Designing a minibinder against a DUF3617 family protein

The target is a DUF3617 family protein from Erythrobacteraceae.

Target sequence: MVRERAVRLAFAAAAAFFAMSWPVAAQAPELAMLDQLDKGNWQLRLRTDGSQRSICVRTGRELIQIRHRQSGCSHFVVQDEPNEVTVQYTCRGDGYGRTTIRREGNALVQIRSQGIQGGAPFSLEGEARRTGAC

Starting binder sequence: SEIEELFRLMKEAIETNDVDLISKYHLRLLDYAKRGGIEEAKELLRRLMEIYKERDPFEYKNLKDFYKYVDKLQ

Predicted complex (target, then binder):
Amino acid sequence: MVRERAVRLAFAAAAAFFAMSWPVAAQAPELAMLDQLDKGNWQLRLRTDGSQRSICVRTGRELIQIRHRQSGCSHFVVQDEPNEVTVQYTCRGDGYGRTTIRREGNALVQIRSQGIQGGAPFSLEGEARRTGAC
Amino acid sequence: SEIEELFRLMKEAIETNDVDLISKYHLRLLDYAKRGGIEEAKELLRRLMEIYKERDPFEYKNLKDFYKYVDKLQ
């Protein structure tokens, strides 16, 4: 009976492929604060000129384009916090705006929006409050 | 001067894409025009329009539309 000693140097390049795949955390949806807002009819009351209007809120995003009522504008998220969001939007051929929405409750927000529409500057500040069903 | 300072501020706000400052300085220029400075405001806007005419068609259009808005104050 012969017993042989074999010394094998195997570098397992078991590189840590791993992986630590940092979990791509299941991130909250973009602008999740707006998803928390109660659906229905909201009254926007502007402090800047005393005007009021109704907005039917379904996704919360209806509160972003206060001055520009057209569809087809691009949106860029500037700030996305649990109680405050800022979105910059661009309406090709009609200017742009930057809107900050601060949640005080699911039926009450403070809105600031400023920018350019049709060449004219605007700066709006007001409060939107849910008043009922659409 | 107030008009030259405002030209510098408006140009910088546009170059940095600071929409808050763009709106603010457009409002200040509009106030200047309403206080009797319409022709100076139009000249400022013409200078900005010349800068952006070929570089930034979007901002050029915004400035051109603002020029027309200021011109209607007369």
């Amino acid at each position: 009976m012969v017993r042989e000693r074999a010394v094998r140097l195997a570098f397992a390049a078991a590189a840590a492929f791993f992986a630590m795949s940092w979990p791509v955390a299941a991130q909250a949806p973009e602008l999740a604060m707006l998803d928390q807002l109660d659906k229905g009819n909201w009254q926007l009351r502007l402090r800047t000129d005393g005007s009021q209007r109704s907005i039917c809120v379904r996704t919360g995003r209806e509160l972003i384009q206060i001055r520009h009522r057209q569809s087809g504008c691009s949106h860029f998220v500037v700030q996305d916090e649990p109680n405050e969001v800022t979105v910059q939007y661009t309406c090709r051929g009609d200017g742009y705006g930057r809107t900050t929405i601060r949640r005080e409750g699911n039926a009450l927000v403070q809105i600031r929006s400023q920018g350019i529409q049709g060449g004219a500057p605007f700066s709006l500040e007001g409060e939107a409050r849910r008043t009922g069903a659409c | 001067s107030e008009i030259e300072e405002l030209f510098r501020l408006m140009k910088e706000a546009i170059e940095t894409n600071d929409v808050d400052l763009i709106s603010k300085y457009h409002l200040r220029l509009l106030d200047y025009a309403k206080r009797g400075g319409i022709e100076e405001a139009k000249e400022l806007l013409r200078r900005l329009m010349e800068i952006y005419k070929e570089r930034d068609p979007f901002e050029y259009k915004n400035l051109k539309d603002f020029y027309k808005y200021v011109d209607k104050l007369q």

All the structures and binding effects described here come from computation, not measurement.

The first candidate carries F58M, in the binder's fourth helix, and predicted binding improves. The original phenylalanine rests against the target's T90, G95 and Y96, while methionine keeps only T90. Binder D20 also loses its salt bridge to target R98, and binder E59 stops packing against Y96. A flexible side chain may fit here more comfortably than a rigid ring, but the contacts alone do not explain the gain. F58M is carried forward.

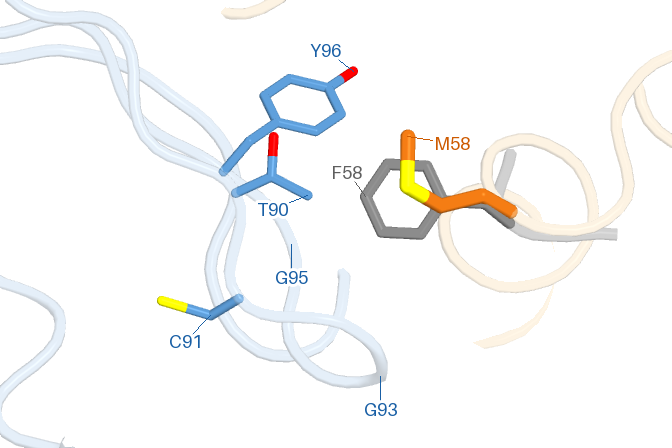
F58M beside target T90, G95 and Y96, with the old side chain in gray, the new one in orange and the target's residues in blue. Throughout, dashed lines are the polar contacts of just the one model drawn; a bond that most other predictions lack is treated as absent in the text.

The next candidate adds L27M, in the second helix, which pushes predicted binding upward. Leucine touches only the target's P121, whereas the longer methionine lies along P121, F122 and S123. Its extra reach probably lets it cover more of this strand. The best design so far now contains F58M/L27M.

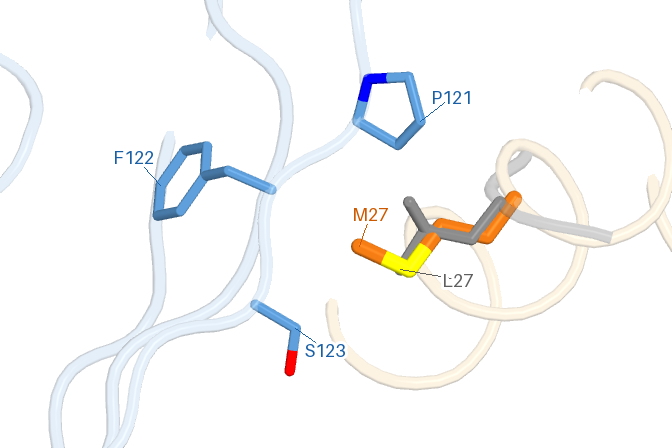
L27M beside target P121, F122 and S123.

For V19F/H26F, both in the second helix, our model estimates that binding falls sharply. Binder V19 sits against the target's Q88, Y96, G97 and R98, and phenylalanine there trades G97 for Q114. At position 26, the new ring keeps target P121 but loses I116. Binder I22 also comes away from Y96 and I116, and binder D20 stops packing against Q114. This candidate alone cannot separate the two mutations, and neither is kept.

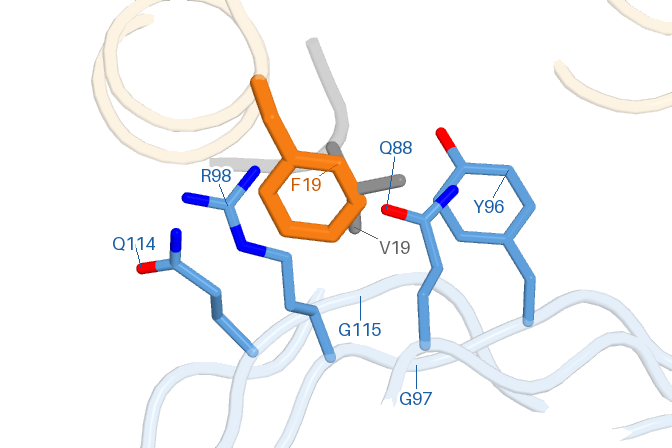
V19F, from the V19F/H26F candidate, with target Q88, Y96, G97, R98 and Q114.

With V19F alone, predicted binding deteriorates badly. The phenylalanine keeps all of valine's target partners and adds Q114, yet binder I22 and D20 lose the same packing as in the double mutant. The likely reason is that a large ring in a valine-sized space props the helix away from the target. A mutation can gain contact for itself while costing its neighbours theirs. V19 stays.

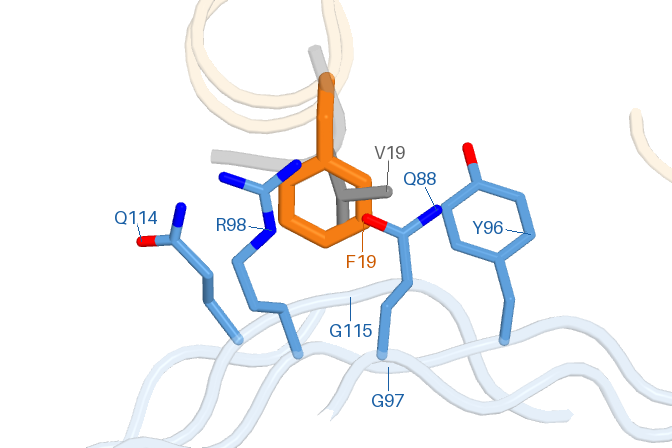
V19F among target Q88, Y96, G97, R98 and Q114.

Basically, S23R, in the second helix, moves predicted binding very little. Serine touches the target's G115 and hydrogen bonds to the backbone of F122. Arginine does the same, adds a hydrogen bond to Q114 and spreads over Q114 and P121 through S123. Other contacts appear too, including the salt bridge from binder D20 to target R98. However, binder M27 loses F122 and S123, so arginine may partly be taking over surface that was already covered. The mutation is not kept.

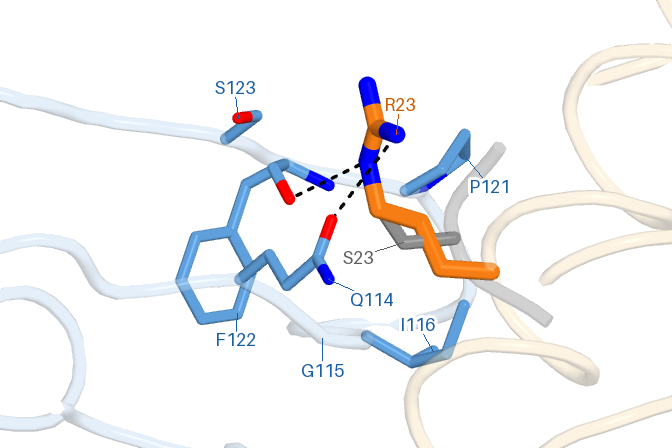
S23R with target Q114, G115, P121, F122 and S123.

Our model estimates that K61E, in the fourth helix, greatly diminishes binding. Lysine lies against G93 in a target loop and donates a hydrogen bond to its backbone. Glutamate cannot donate that bond and makes no lasting contact with the target at all. Losing touch with the loop is a plausible cause, and a negative charge may also be unwelcome near the target's D94. K61 stays.

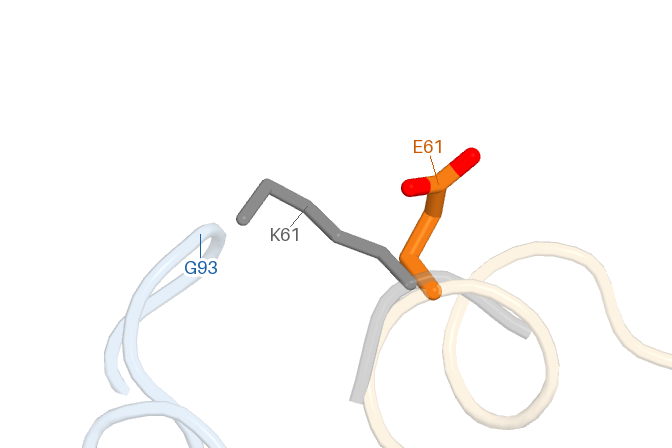
K61E and target G93.

Predicted binding after S23I is far weaker than for the best design so far. Isoleucine touches the target's Q114, G115 and I116, but gives up serine's hydrogen bond to F122 without making any other contact there. Binder V19 also loses Q88 and G97, and binder D20 its packing on Q114. Isoleucine branches right next to the backbone, and bulk so close to the helix may disturb how it sits. The candidate is dropped.

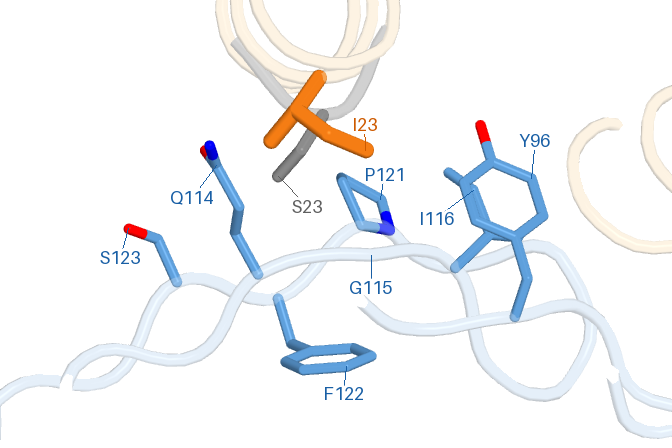
S23I with target Q114, G115, I116 and F122.

N62G, in the fourth helix, pushes predicted binding downward. Asparagine only grazes the target's G95, Y96 and G119, and glycine keeps just a faint contact with G119. A new hydrogen bond from binder S23 to the backbone of target G115 does not make up the difference. Those light contacts may matter, or glycine's flexibility may destabilize the helix. N62 is retained.

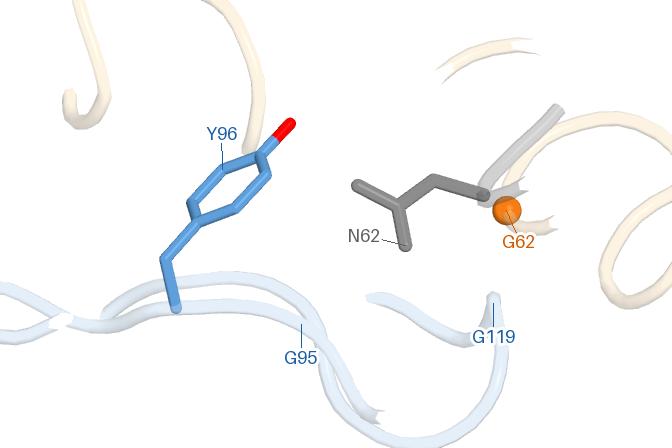
N62G near target G95, Y96 and G119.

Our model estimates that N62G/F66N diminishes binding severely. In the best design so far, binder F66 reaches from the fourth helix to the target's G119 and P121. The double mutant cannot be placed reliably on the target, so there are no new contacts to interpret. Since N62G alone does less harm, replacing the aromatic ring with a small polar group probably adds to the damage. Both mutations are discarded.

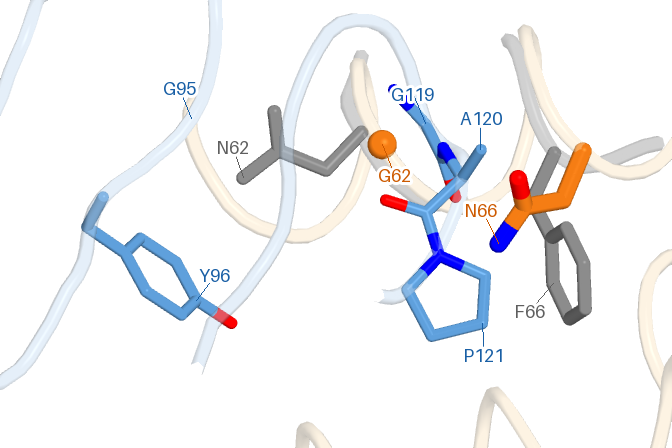
N62G/F66N laid onto the earlier design's pose, with target G95, Y96, G119 and P121.

After S23I/M27L, which includes a return to the original leucine, predicted binding deteriorates steeply. Isoleucine touches the target's Q114 and G115 but lacks serine's bond to F122, while leucine retreats from F122 and S123 to P121 alone. Binder V19 and D20 lose the same packing as with S23I. The result agrees with what each substitution shows separately, and the best design so far keeps S23 and M27.

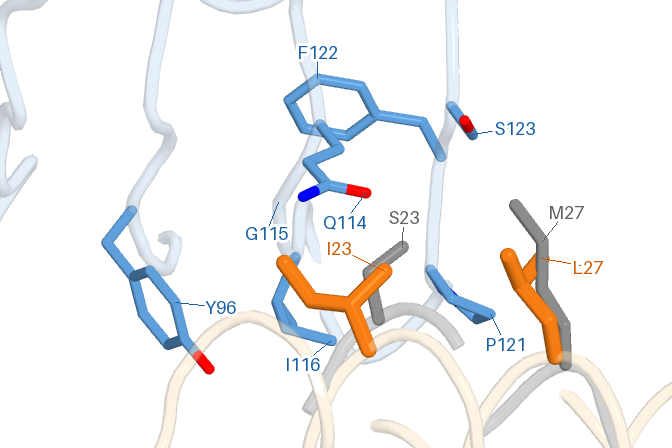
S23I/M27L with target Q114, G115, P121, F122 and S123.

Basically, I22L/F66A pushes predicted binding a long way down. In the second helix, leucine keeps isoleucine's contact with the target's Y96 but misses I116. At position 66, alanine still touches target G119 but cannot reach P121. Binder E59 also loses its hydrogen bond to Y96, although binder D20 regains its salt bridge to R98 and binder D65 meets G118. Lost hydrophobic packing is a likely cause, but the blame cannot be assigned to either mutation. Neither is kept.

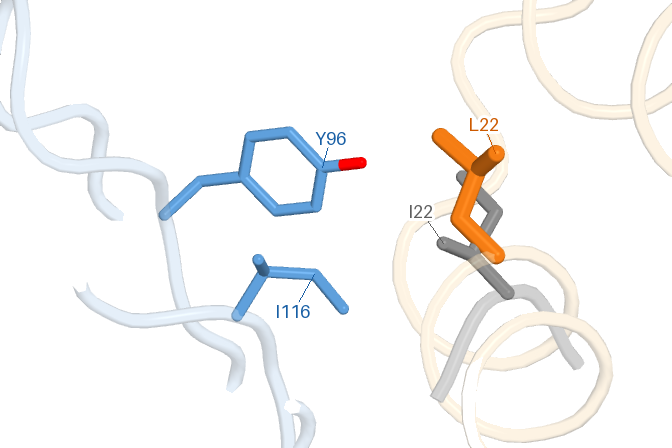
I22L, from the I22L/F66A candidate, with target Y96 and I116.

Our model estimates that F66L on its own greatly weakens binding. With phenylalanine, the binder rests on the target's G119 and P121, and with leucine it has no dependable placement. Being hydrophobic is apparently not enough here. Flat aromatic rings stack well against proline and the exposed backbone of glycine, which may be why candidates with asparagine, alanine or leucine at this position all fare poorly. F66 stays.

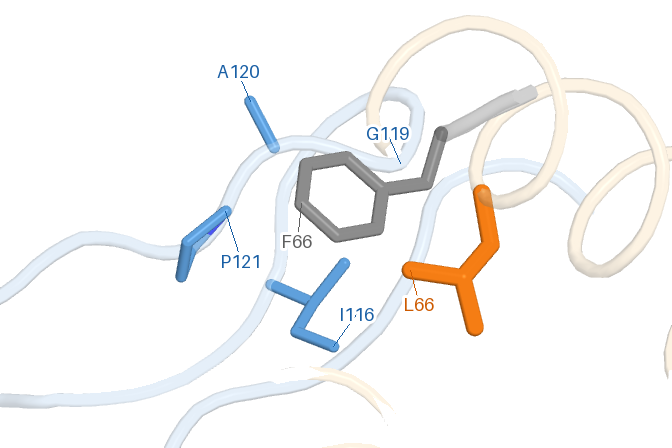
F66L with target G119, A120 and P121.

Predicted binding after H26F alone remains comparable. Phenylalanine covers the target's I116 and P121 just as histidine does, suggesting that either flat ring will serve. Elsewhere, gains such as binder N62 meeting I116 come alongside the loss of binder M27's contact with S123. This supports V19F as the source of the trouble in V19F/H26F. With no clear advantage, H26F is not adopted.

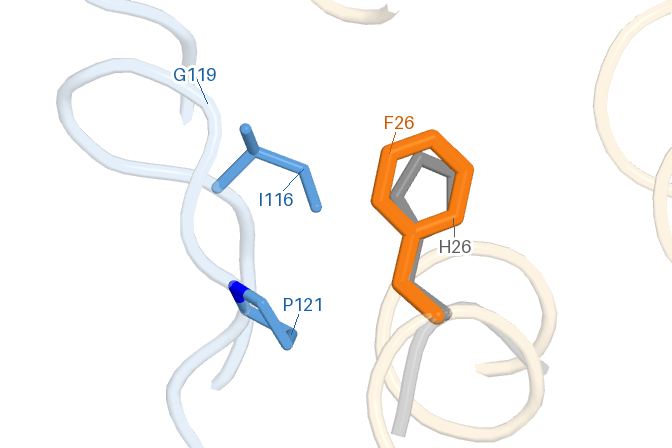
H26F with target I116, G119 and P121.

E59Q, in the fourth helix, sends predicted binding downward. Glutamate hydrogen bonds to the target's Y96, and glutamine keeps that bond while also packing against the tyrosine, so the contacts do not account for the decline. One possibility is that a charged carboxylate accepts a stronger hydrogen bond from the tyrosine hydroxyl than a neutral amide does. E59 is retained.

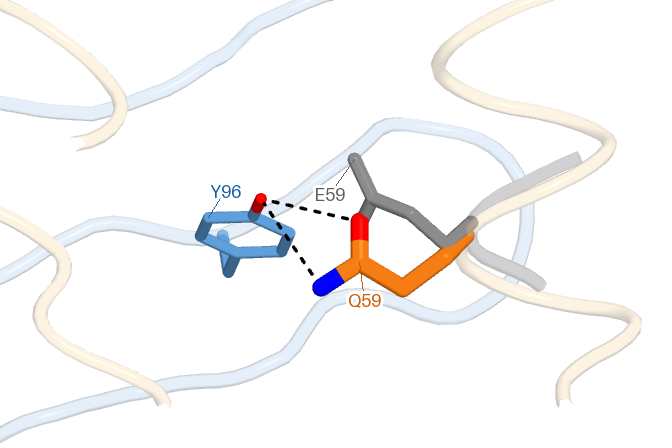
E59Q and target Y96.

Our model estimates that S23F/L73Y boosts binding. Phenylalanine gives up serine's hydrogen bond but lies across the target's Q114, G115, P121, F122 and S123. The backbones of binder N17 and V19 now hydrogen bond to target Q88, and binder D20 shifts its packing from Q114 to R98, while binder I22 loses I116 and binder H26 loses P121. Unlike isoleucine, phenylalanine carries its bulk away from the helix and reaches the F122 strand, which may compensate for the missing bond. Position 73, in the fourth helix, makes no stable target contact as either leucine or tyrosine. That hints at a larger role for S23F, but neither mutation is tested alone. Both join the best design so far.

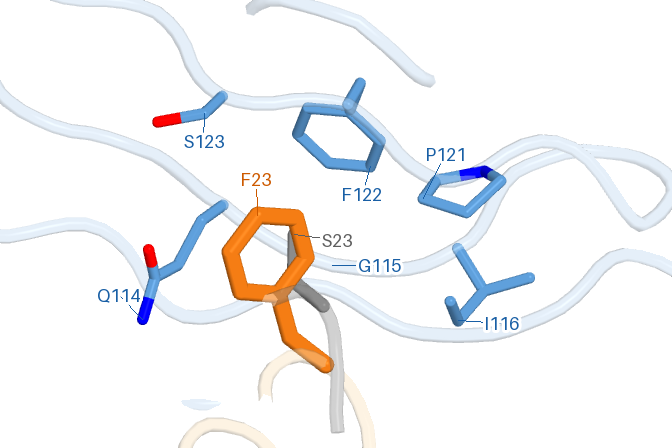
S23F, from the S23F/L73Y candidate, with target Q114, G115, P121, F122 and S123.

After N17S, in the loop before the binder's second helix, predicted binding remains comparable to this new best. Asparagine and serine both hydrogen bond to the target's Q88 through their backbone, which probably explains why shortening the side chain matters so little. N17S is not carried forward.

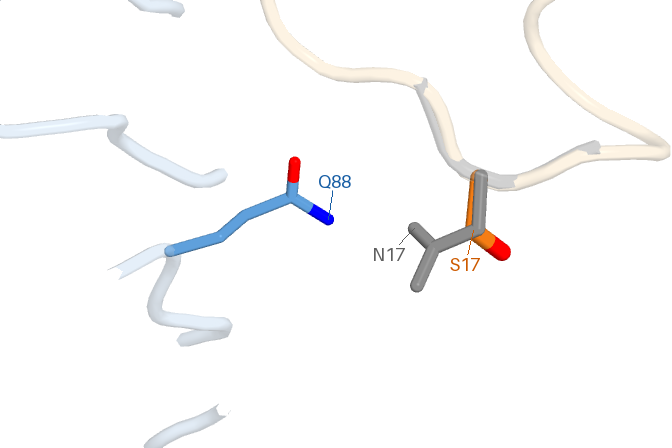
N17S and target Q88.

Basically, N17E leaves predicted binding where it is. The backbone hydrogen bond to the target's Q88 persists with a longer, negatively charged side chain. What seems to count is where the loop's main chain lies. The binder keeps N17.

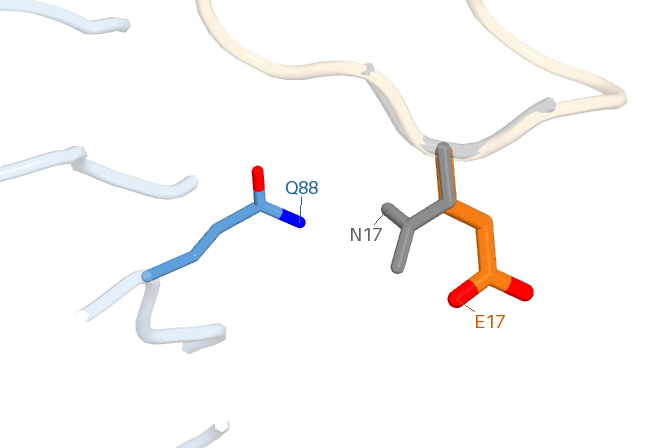
N17E and target Q88.

Our model estimates that K61I does not appreciably change binding. Isoleucine loses lysine's hydrogen bond to the target's G93 but still packs against that residue, and elsewhere binder Y69 loses touch with target G119. Neither the bond nor the positive charge therefore looks essential. The large drop with K61E more likely reflects losing the G93 contact altogether, or introducing a negative charge. K61 stays.

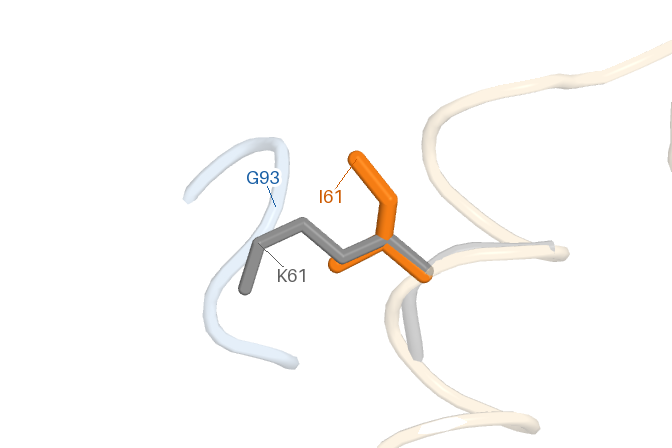
K61I and target G93.

The best design overall carries S23F/L27M/F58M/L73Y. It is predicted to bind far better than the starting design, and its interface is modelled with confidence.

Final binder sequence: SEIEELFRLMKEAIETNDVDLIFKYHMRLLDYAKRGGIEEAKELLRRLMEIYKERDPMEYKNLKDFYKYVDKYQ

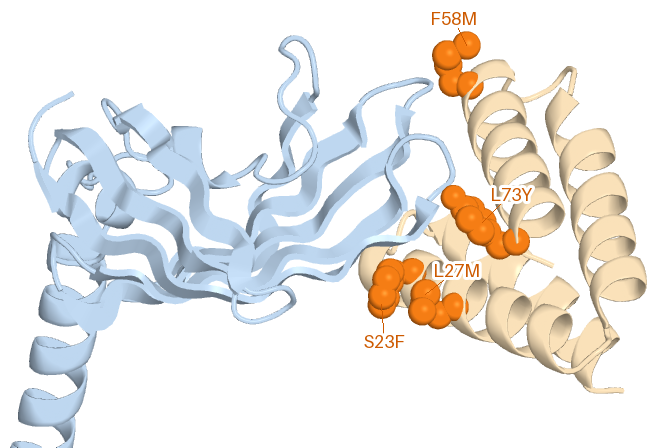
The whole final complex, with the target in pale blue, the binder in pale orange and the side chains changed by S23F/L27M/F58M/L73Y as orange spheres.

The predictions favor a binder that lays two helices across the target's strands, around Y96 and the stretch from Q114 to S123. On the binder's second helix, they favor a compact valine at 19 against target Q88 and Y96 through R98, and a methionine at 27 near P121. Position 26 accepts histidine or phenylalanine beside target I116. Phenylalanine at 23, tested only together with tyrosine at 73, spans the Q114 and F122 strands. In the final model, binder I22 also rests on target Y96, and binder D18 and D20 form salt bridges with target R98, though none of these is tested in isolation. Position 17 contacts the target through its backbone and tolerates both substitutions tried.

On the binder's fourth helix, the predictions favor methionine over phenylalanine at 58, glutamate at 59 for target Y96, and lysine or isoleucine at 61 against target G93. They also favor keeping asparagine at 62 and the phenylalanine ring at 66, which covers target G119 and P121. The changes to avoid are a bulky ring at 19, isoleucine at 23, glutamine at 59, glutamate at 61, glycine at 62 and a smaller, nonaromatic side chain at 66.